# Fitting a nanobody to an acidic, partly aromatic face of an integrase

How does a binder hold on to a surface where carboxylates sit beside aromatic rings? Charged groups are comfortable in water and costly to bury without a partner, while rings favor a close nonpolar cover. A binder has to serve both within a small area. That is the problem posed by this largely helical site on a site-specific integrase from an unclassified Colwellia, whose sequence here may represent just one domain. The binder is a 125-residue nanobody.

Target sequence: MNISTHFDPALRQRINEDMSLRKLATKTQISYIRAINRLCEYLQHSPENITHEELREFQLFLVNDGSSGTTINSMISGLKFLYQTTLDKPQTVSKLSYIPVARNLPIVLA

Starting nanobody: QVQLVESGGGVVQPGRSLRLSCAASGSISGLKSEGWYRQAPGKQRELVASILVLTGRTNYADSVKGRFTISRDNSKNTMYLQMNSLKPEDTAVYYCYAKVPTLGPGGDISNYDYWGQGTQVTVSS

Here is the predicted structure of the unmutated complex.
């Protein structure tokens, strides 16, 4: 994963510290950093300066790209962590909703 | 891979109107935004107007607010700039512009910027 030039190293360190303080699983930490990095590259500016419309457009971009609902919701979780926890801007993501994911019951044989 | 073709430029008197068109073709999947930039002689290229393809949200430079209107016909993949009440300071080459972010195989995002060839707009008495 190439780190976006718009993902400030100081911000990345703060996010890592916040995740460590909450003992998030290693896979979760990787997923959150990946989500935030993708947002930074999409925006072409610091995520600290995001607008509500830009965030809405990013979510639509992910949906229209054909990414799975599970993948998109994992990225949404990372974005919620960034704004709610590290940046203390919960209103930025107050309308960022998870998308529906179909769940198929496993086929049980005998 | 996106091709942009402008039309509609010309020479007009102050106070008159022009309508620019930009037709997009090629690999237009994932088109994030389109817009118009302009460059007057001796000046840097500046944003005039932009439109977000998925939501229709628009943005305008202060110098053109209330006079210019950007719109898009998604069925024709064509963008328009209606320029009313033209002033001599609007004289410039106008460039159609598109931004296409893509997800690569590793999930990395790449941004591609596409430009038209430009169309001259001259406003003089």
């Amino acid at each position: 994963m190439n780190i976006s030039t718009h993902f400030d190293p100081a911000l990345r360190q703060r996010i890592n510290e916040d995740m460590s303080l909450r003992k998030l699983a290693t896979k979760t930490q990787i997923s959150y950093i990946r989500a935030i990095n993708r947002l930074c590259e999409y925006l072409q500016h610091s995520p600290e300066n995001i607008t509500h419309e830009e965030l809405r457009e990013f979510q639509l971009f992910l949906v229209n790209d054909g990414s799975s609902g599970t993948t998109i919701n994992s990225m949404i979780s990372g974005l919620k962590f960034l704004y709610q926890t590290t940046l203390d801007k919960p209103q930025t993501v107050s309308k960022l909703s998870y998308i529906p994911v179909a769940r198929n019951l496993p086929i049980v044989l005998a | 891979q996106v091709q942009l073709v402008e039309s509609g430029g010309g020479v007009v008197q102050p106070g008159r109107s022009l309508r620019l068109s930009c037709a997009a073709s090629g690999s237009i999947s994932g088109l994030k935004s389109e817009g118009w930039y302009r460059q007057a002689p001796g000046k840097q290229r500046e944003l005039v107007a932009s439109i977000l393809v998925l939501t229709g949200r628009t943005n305008y430079a202060d110098s053109v607010k209330g006079r210019f209107t950007i719109s898009r016909d998604n069925s024709k993949n064509t963008m328009y700039l209606q320029m009313n009440s033209l002033k001599p300071e609007d004289t410039a080459v106008y460039y159609c512009y598109a931004k296409v972010p893509t997800l690569g195989p590793g999930g990395d995002i790449s941004n591609y910027d596409y430009w038209g060839q430009g169309t001259q707009v001259t406003v003089s008495s």

Structures and outcomes alike are computed rather than measured, with each replacement's effect inferred from how a model rates the predicted interface. Residues are numbered sequentially along each chain, without an antibody numbering scheme.

At the start, the nanobody's CDR3 loop covers the target's Y42 and F61 and reaches R38, E41, Q44 and D65. CDR1 also meets Y42, and CDR2 lies against the target's E57. Each mutant is compared with the parent sequence, meaning the best design so far.

## I109V

What happens when isoleucine 109, in CDR3, is shortened to valine?

Result: Predicted affinity is lower. In the parent, I109 rests against the target's R38, E41, Y42 and F61. Valine keeps the branched, nonpolar character with one carbon fewer, so it may fall short of filling that space. This is only an inference, because the model cannot place the mutant with confidence.

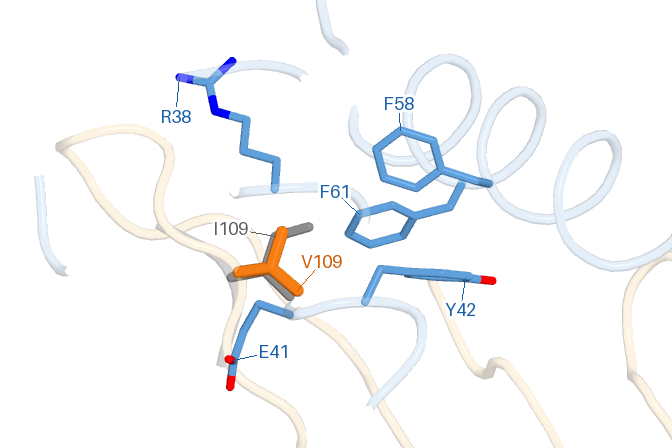
I109V beside the target's R38, E41, Y42, F58 and F61, with the old side chain in gray, the new one in orange and target residues in blue. Each close-up shows one of several predicted models, with close polar atoms joined by dashes; the text goes by what most predictions agree on, which may be fewer bonds.

## N111S

Can serine stand in for the asparagine at CDR3 position 111?

Result: The mutant has lower predicted affinity. The nanobody's N111 hydrogen-bonds to the backbone of the target's E41 and leans on Q44. Serine can also donate a hydrogen bond, but its shorter reach may suit this spot less well. No reliable pose emerges to check that idea.

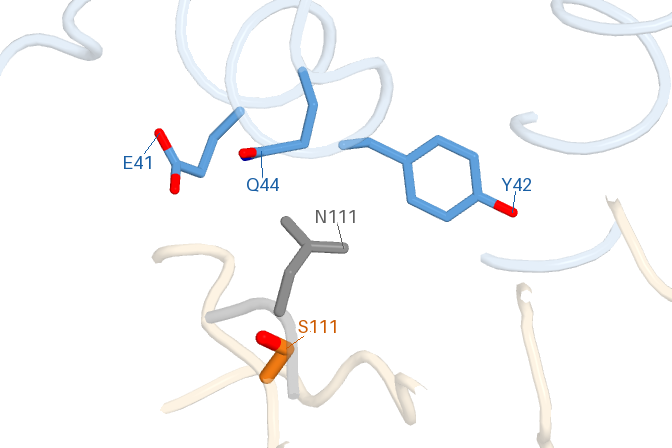
N111S with the target's E41, Y42 and Q44.

## I109D

How does a negative charge fare at CDR3 position 109?

Result: Predicted affinity drops, and the binding geometry becomes uncertain. Aspartate could in principle pair with the target's R38, but it would also sit near E41 and offer little to the rings of Y42 and F61. As with valine, the likely cost is giving up isoleucine's nonpolar fit.

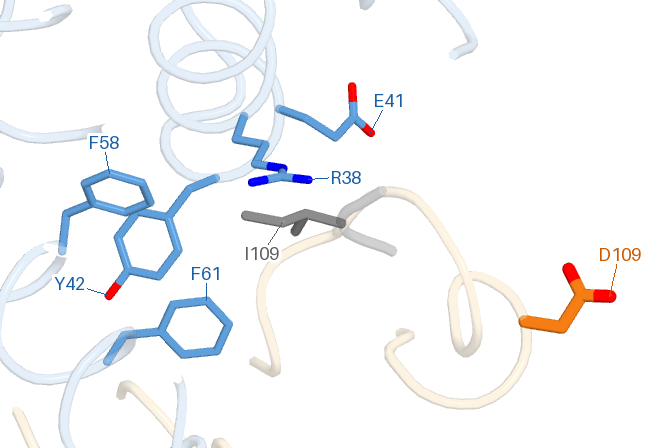
I109D laid onto the earlier design's pose, among the target's R38, E41, Y42, F58 and F61.

## G107S

What does adding a small side chain at CDR3 position 107 do?

Result: It lowers predicted affinity. The nanobody's G107 hydrogen-bonds to the target's R38 through its backbone. Serine has the same backbone atoms, but glycine can adopt angles that other residues find difficult, so the loop's shape may be at stake. The mutant's pose is too uncertain to tell.

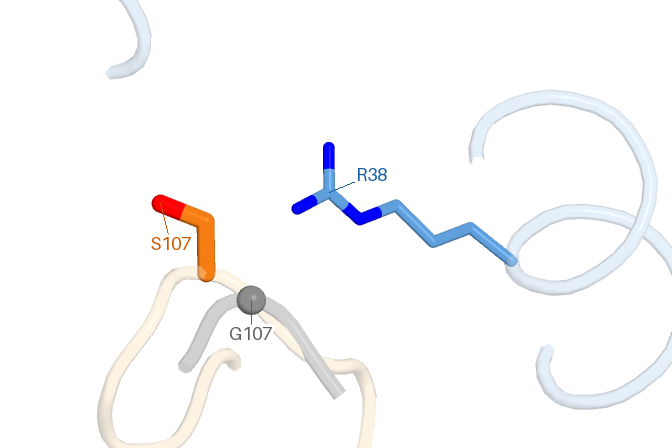
G107S next to the target's R38.

## D108Y

Is a tyrosine ring preferable to aspartate at CDR3 position 108?

Result: No, predicted affinity is lower. The parent's D108 only grazes M1 and N2 at the start of the target chain, and the tyrosine mutant has no dependable placement. Such light contacts do not explain the loss.

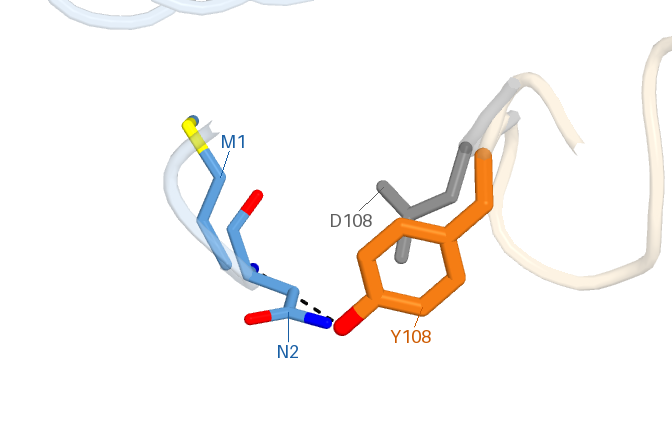
D108Y near the target's M1 and N2.

## T55R

What follows from putting arginine at position 55 in CDR2?

Result: Predicted affinity falls. The nanobody's T55 lightly brushes the target's E53 and E57, which look like natural partners for a positive charge. However, the target's R56 lies between them in sequence and could repel an arginine. With no trustworthy pose for the mutant, that remains a possibility only.

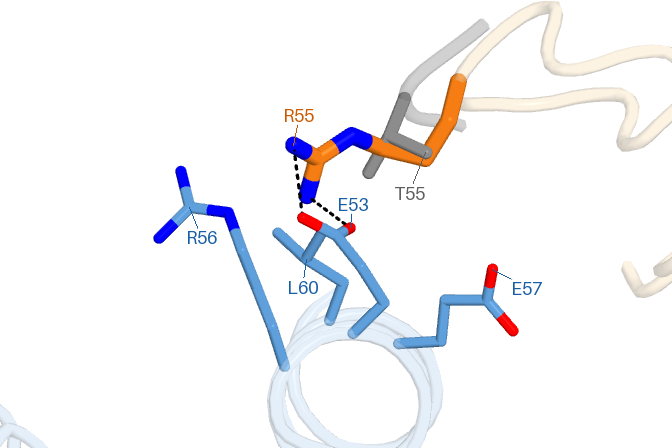
T55R with the target's E53, R56, E57 and L60.

## T102N

How does an amide compare with threonine at CDR3 position 102?

Result: Asparagine gives lower predicted affinity. The parent's T102 makes only glancing contact with the target's F61, and the mutant does not settle into a credible complex. The contacts offer no clear cause, though a change between the nanobody's P101 and L103 might disturb how both meet that ring.

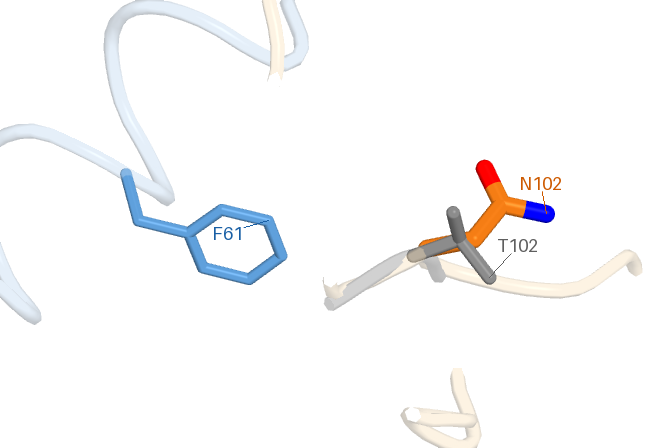
T102N beside the target's F61.

## R57D

What does reversing the charge at the nanobody's CDR2 position 57 do?

Result: Predicted affinity goes down. The nanobody's R57 has no consistent target contact in this parent, and the mutant's position is unresolved. One plausible reading is that aspartate brings negative charge toward an already acidic area around the target's E53.

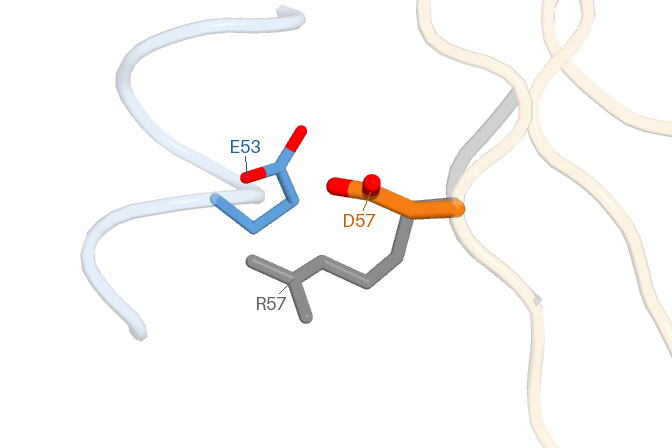
R57D laid onto the earlier design's pose, near the target's E53.

## I109H

Can a histidine ring take over from isoleucine at CDR3 position 109?

Result: Predicted affinity is lower with histidine, and the model is unsure where the nanobody sits. A flat, polar ring is probably a poor match for the space isoleucine occupies among the target's R38, E41, Y42 and F61. Smaller, charged and aromatic replacements all trail isoleucine, suggesting that both shape and nonpolar character matter.

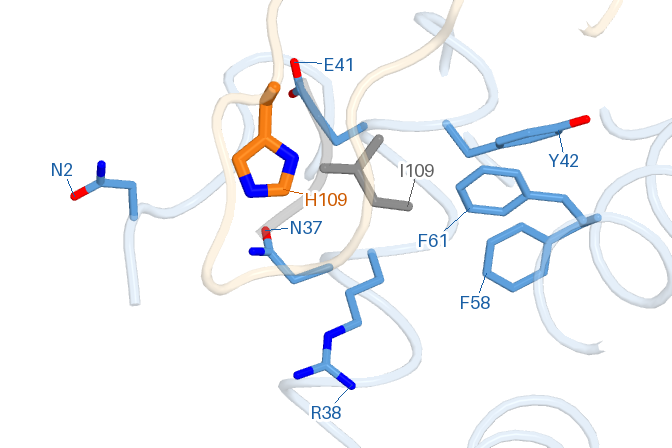
I109H laid onto the earlier design's pose, with the target's N2, N37, R38, E41, Y42, F58 and F61.

## K32L

What changes when lysine 32, in CDR1, becomes leucine?

Result: The replacement lowers predicted affinity. The nanobody's K32 does two jobs, lying against the target's Y42 and hydrogen-bonding to its backbone. Leucine could supply nonpolar contact but has no side-chain donor. That may be the cost, although the mutant yields no firm pose. The starting nanobody is still the parent sequence.

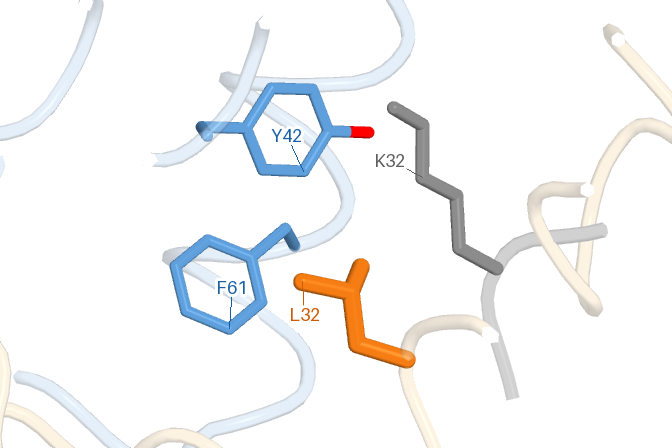
K32L with the target's Y42 and F61.

## L52R

How does arginine compare with leucine at CDR2 position 52?

Result: Predicted affinity is much higher. The parent's L52 scarcely reaches the target's E57. Arginine lies along that glutamate and forms salt bridges with both it and the target's E54. A long, positive side chain appears to turn a marginal contact into a well-matched one. L52R is carried forward into the new parent sequence.

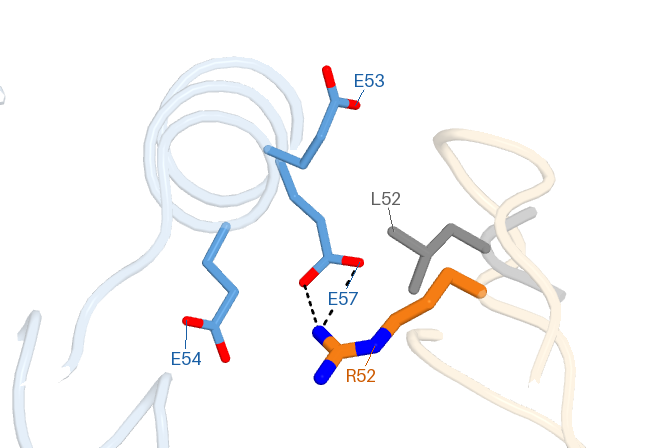
L52R with the target's E53, E54 and E57.

## T55L

With R52 in place, what does leucine do at CDR2 position 55?

Result: It raises predicted affinity. In this parent, T55 contacts the target's E57, whereas leucine spans both E53 and E57. Glutamates have nonpolar stems beneath their charged tips, and leucine plausibly covers these without adding a charge near the target's R56.

Other contacts shift too. The nanobody's D108 gains a hydrogen bond to the backbone of the target's N2, while R52 loses its salt bridge to the target's E54 and L103 loses contact with the target's D65. The net change is favorable, and T55L joins the parent sequence.

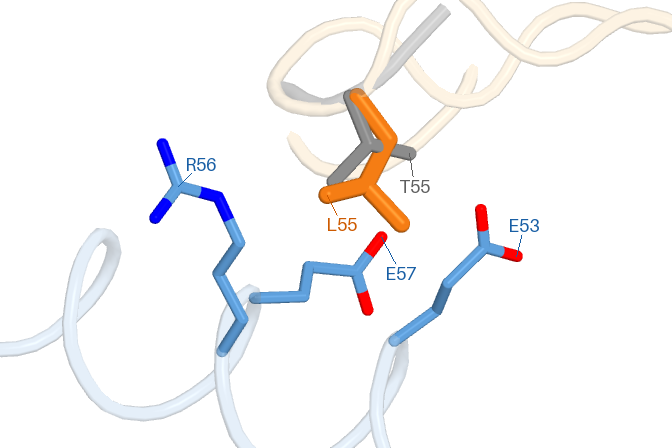
T55L against the target's E53, R56 and E57.

## G30L

What comes of replacing glycine 30, in CDR1, with leucine?

Result: Predicted affinity is about the same. Glycine hardly meets the target's F61, while leucine contacts F61, N64 and D65. The added contact brings no clear benefit, perhaps because covering polar groups or restricting the loop offsets it. The parent keeps G30.

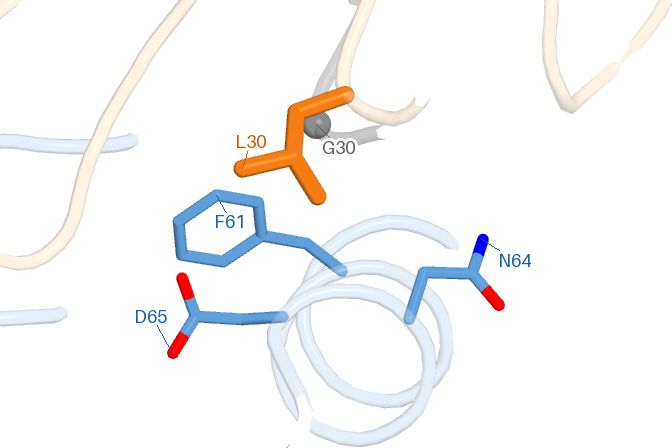
G30L beside the target's F61, N64 and D65.

## L55R

How does arginine fare at CDR2 position 55 when it replaces leucine?

Result: Predicted affinity is much lower. Leucine's contacts with the target's E53 and E57 give way to a close approach between the new arginine and the target's R56. The nanobody's L54 also loses contact with the target's F61, and D108 loses its hydrogen bond to the target's N2. Repulsion between like charges is a likely cause and would fit T55R as well. L55 stays.

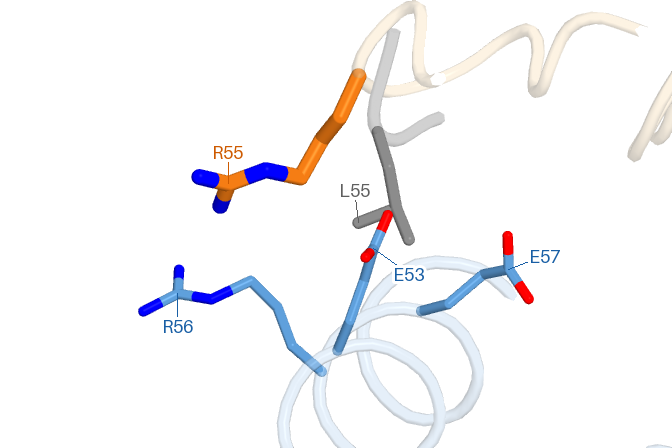
L55R with the target's E53, R56 and E57.

## R57Q and P101V

What happens when glutamine at CDR2 position 57 arrives together with valine at CDR3 position 101?

Result: Together they give higher predicted affinity. In this parent, the nanobody's R57 lies against the target's E53 and forms a salt bridge with it. Glutamine keeps the contact and substitutes a hydrogen bond, without the negative charge that aspartate brought. Valine covers the target's Y42 and F61, as proline did. Elsewhere, L103 regains the target's D65, and D108 loses its bond to the target's N2.

Neither replacement is tested alone, so neither can take the credit. Both enter the parent sequence.

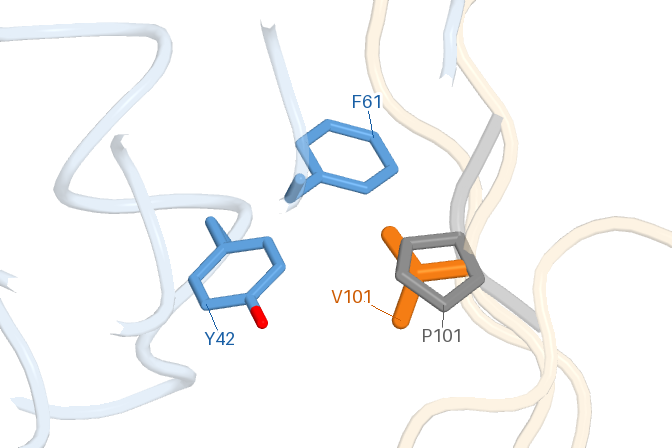
P101V against the target's Y42 and F61.

## N111R

What does a long, positive side chain do at CDR3 position 111?

Result: Predicted affinity is lower. Arginine keeps asparagine's hydrogen bond to the backbone of the target's E41 and its contact with Q44, adding a salt bridge to E41 and a hydrogen bond to Q44. Yet the nanobody's Q57 no longer rests against the target's E53, and L103 loses the target's D65. Local gains may come at the expense of the wider fit. Since serine also trails asparagine, an intermediate length may suit this spot, and N111 stays.

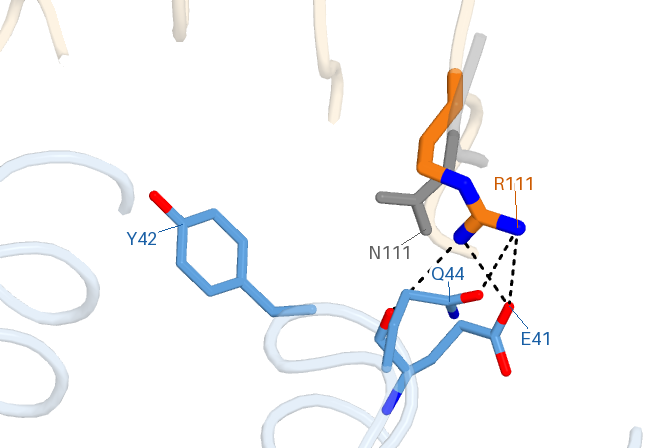
N111R with the target's E41, Y42 and Q44.

## The resulting design

The best design carries L52R, T55L, R57Q and P101V. Its predicted affinity is much higher than that of the starting nanobody, and its interface is modelled with confidence.

Final nanobody: QVQLVESGGGVVQPGRSLRLSCAASGSISGLKSEGWYRQAPGKQRELVASIRVLLGQTNYADSVKGRFTISRDNSKNTMYLQMNSLKPEDTAVYYCYAKVVTLGPGGDISNYDYWGQGTQVTVSS

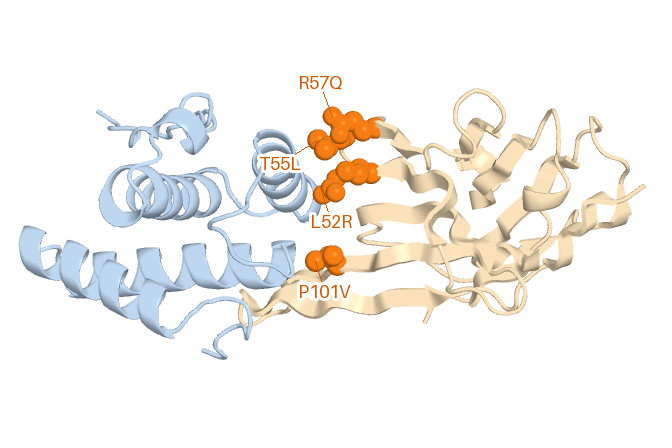
The whole final complex, with the target in pale blue, the nanobody in pale orange and side chains that differ from the start as orange spheres.

## What this target wants

On the acidic side, the predictions favor giving CDR2 positions distinct jobs. Arginine at 52 pairs with the target's E57. Leucines at 54 and 55 cover the target's E53, R56, E57, L60 and F61 between them. Glutamine at 57 hydrogen-bonds to the target's E53, though its benefit is seen only alongside P101V.

Around the target's Y42 and F61, the predictions favor nonpolar side chains at nanobody positions 101, 103 and 109, with isoleucine preferred at 109. They also favor keeping the nanobody's K32, G107 and N111, which hydrogen-bond to the target's Y42 backbone, R38 and E41 backbone, respectively.

The changes to avoid in the nanobody, by these predictions, are arginine at 55, aspartate at 57, and smaller or polar residues at 109. Even the lightly engaged T102 and D108 fare better than the replacements tried. Extra contacts alone do not ensure higher predicted affinity, because each side chain has to suit its neighbors and preserve the fit elsewhere.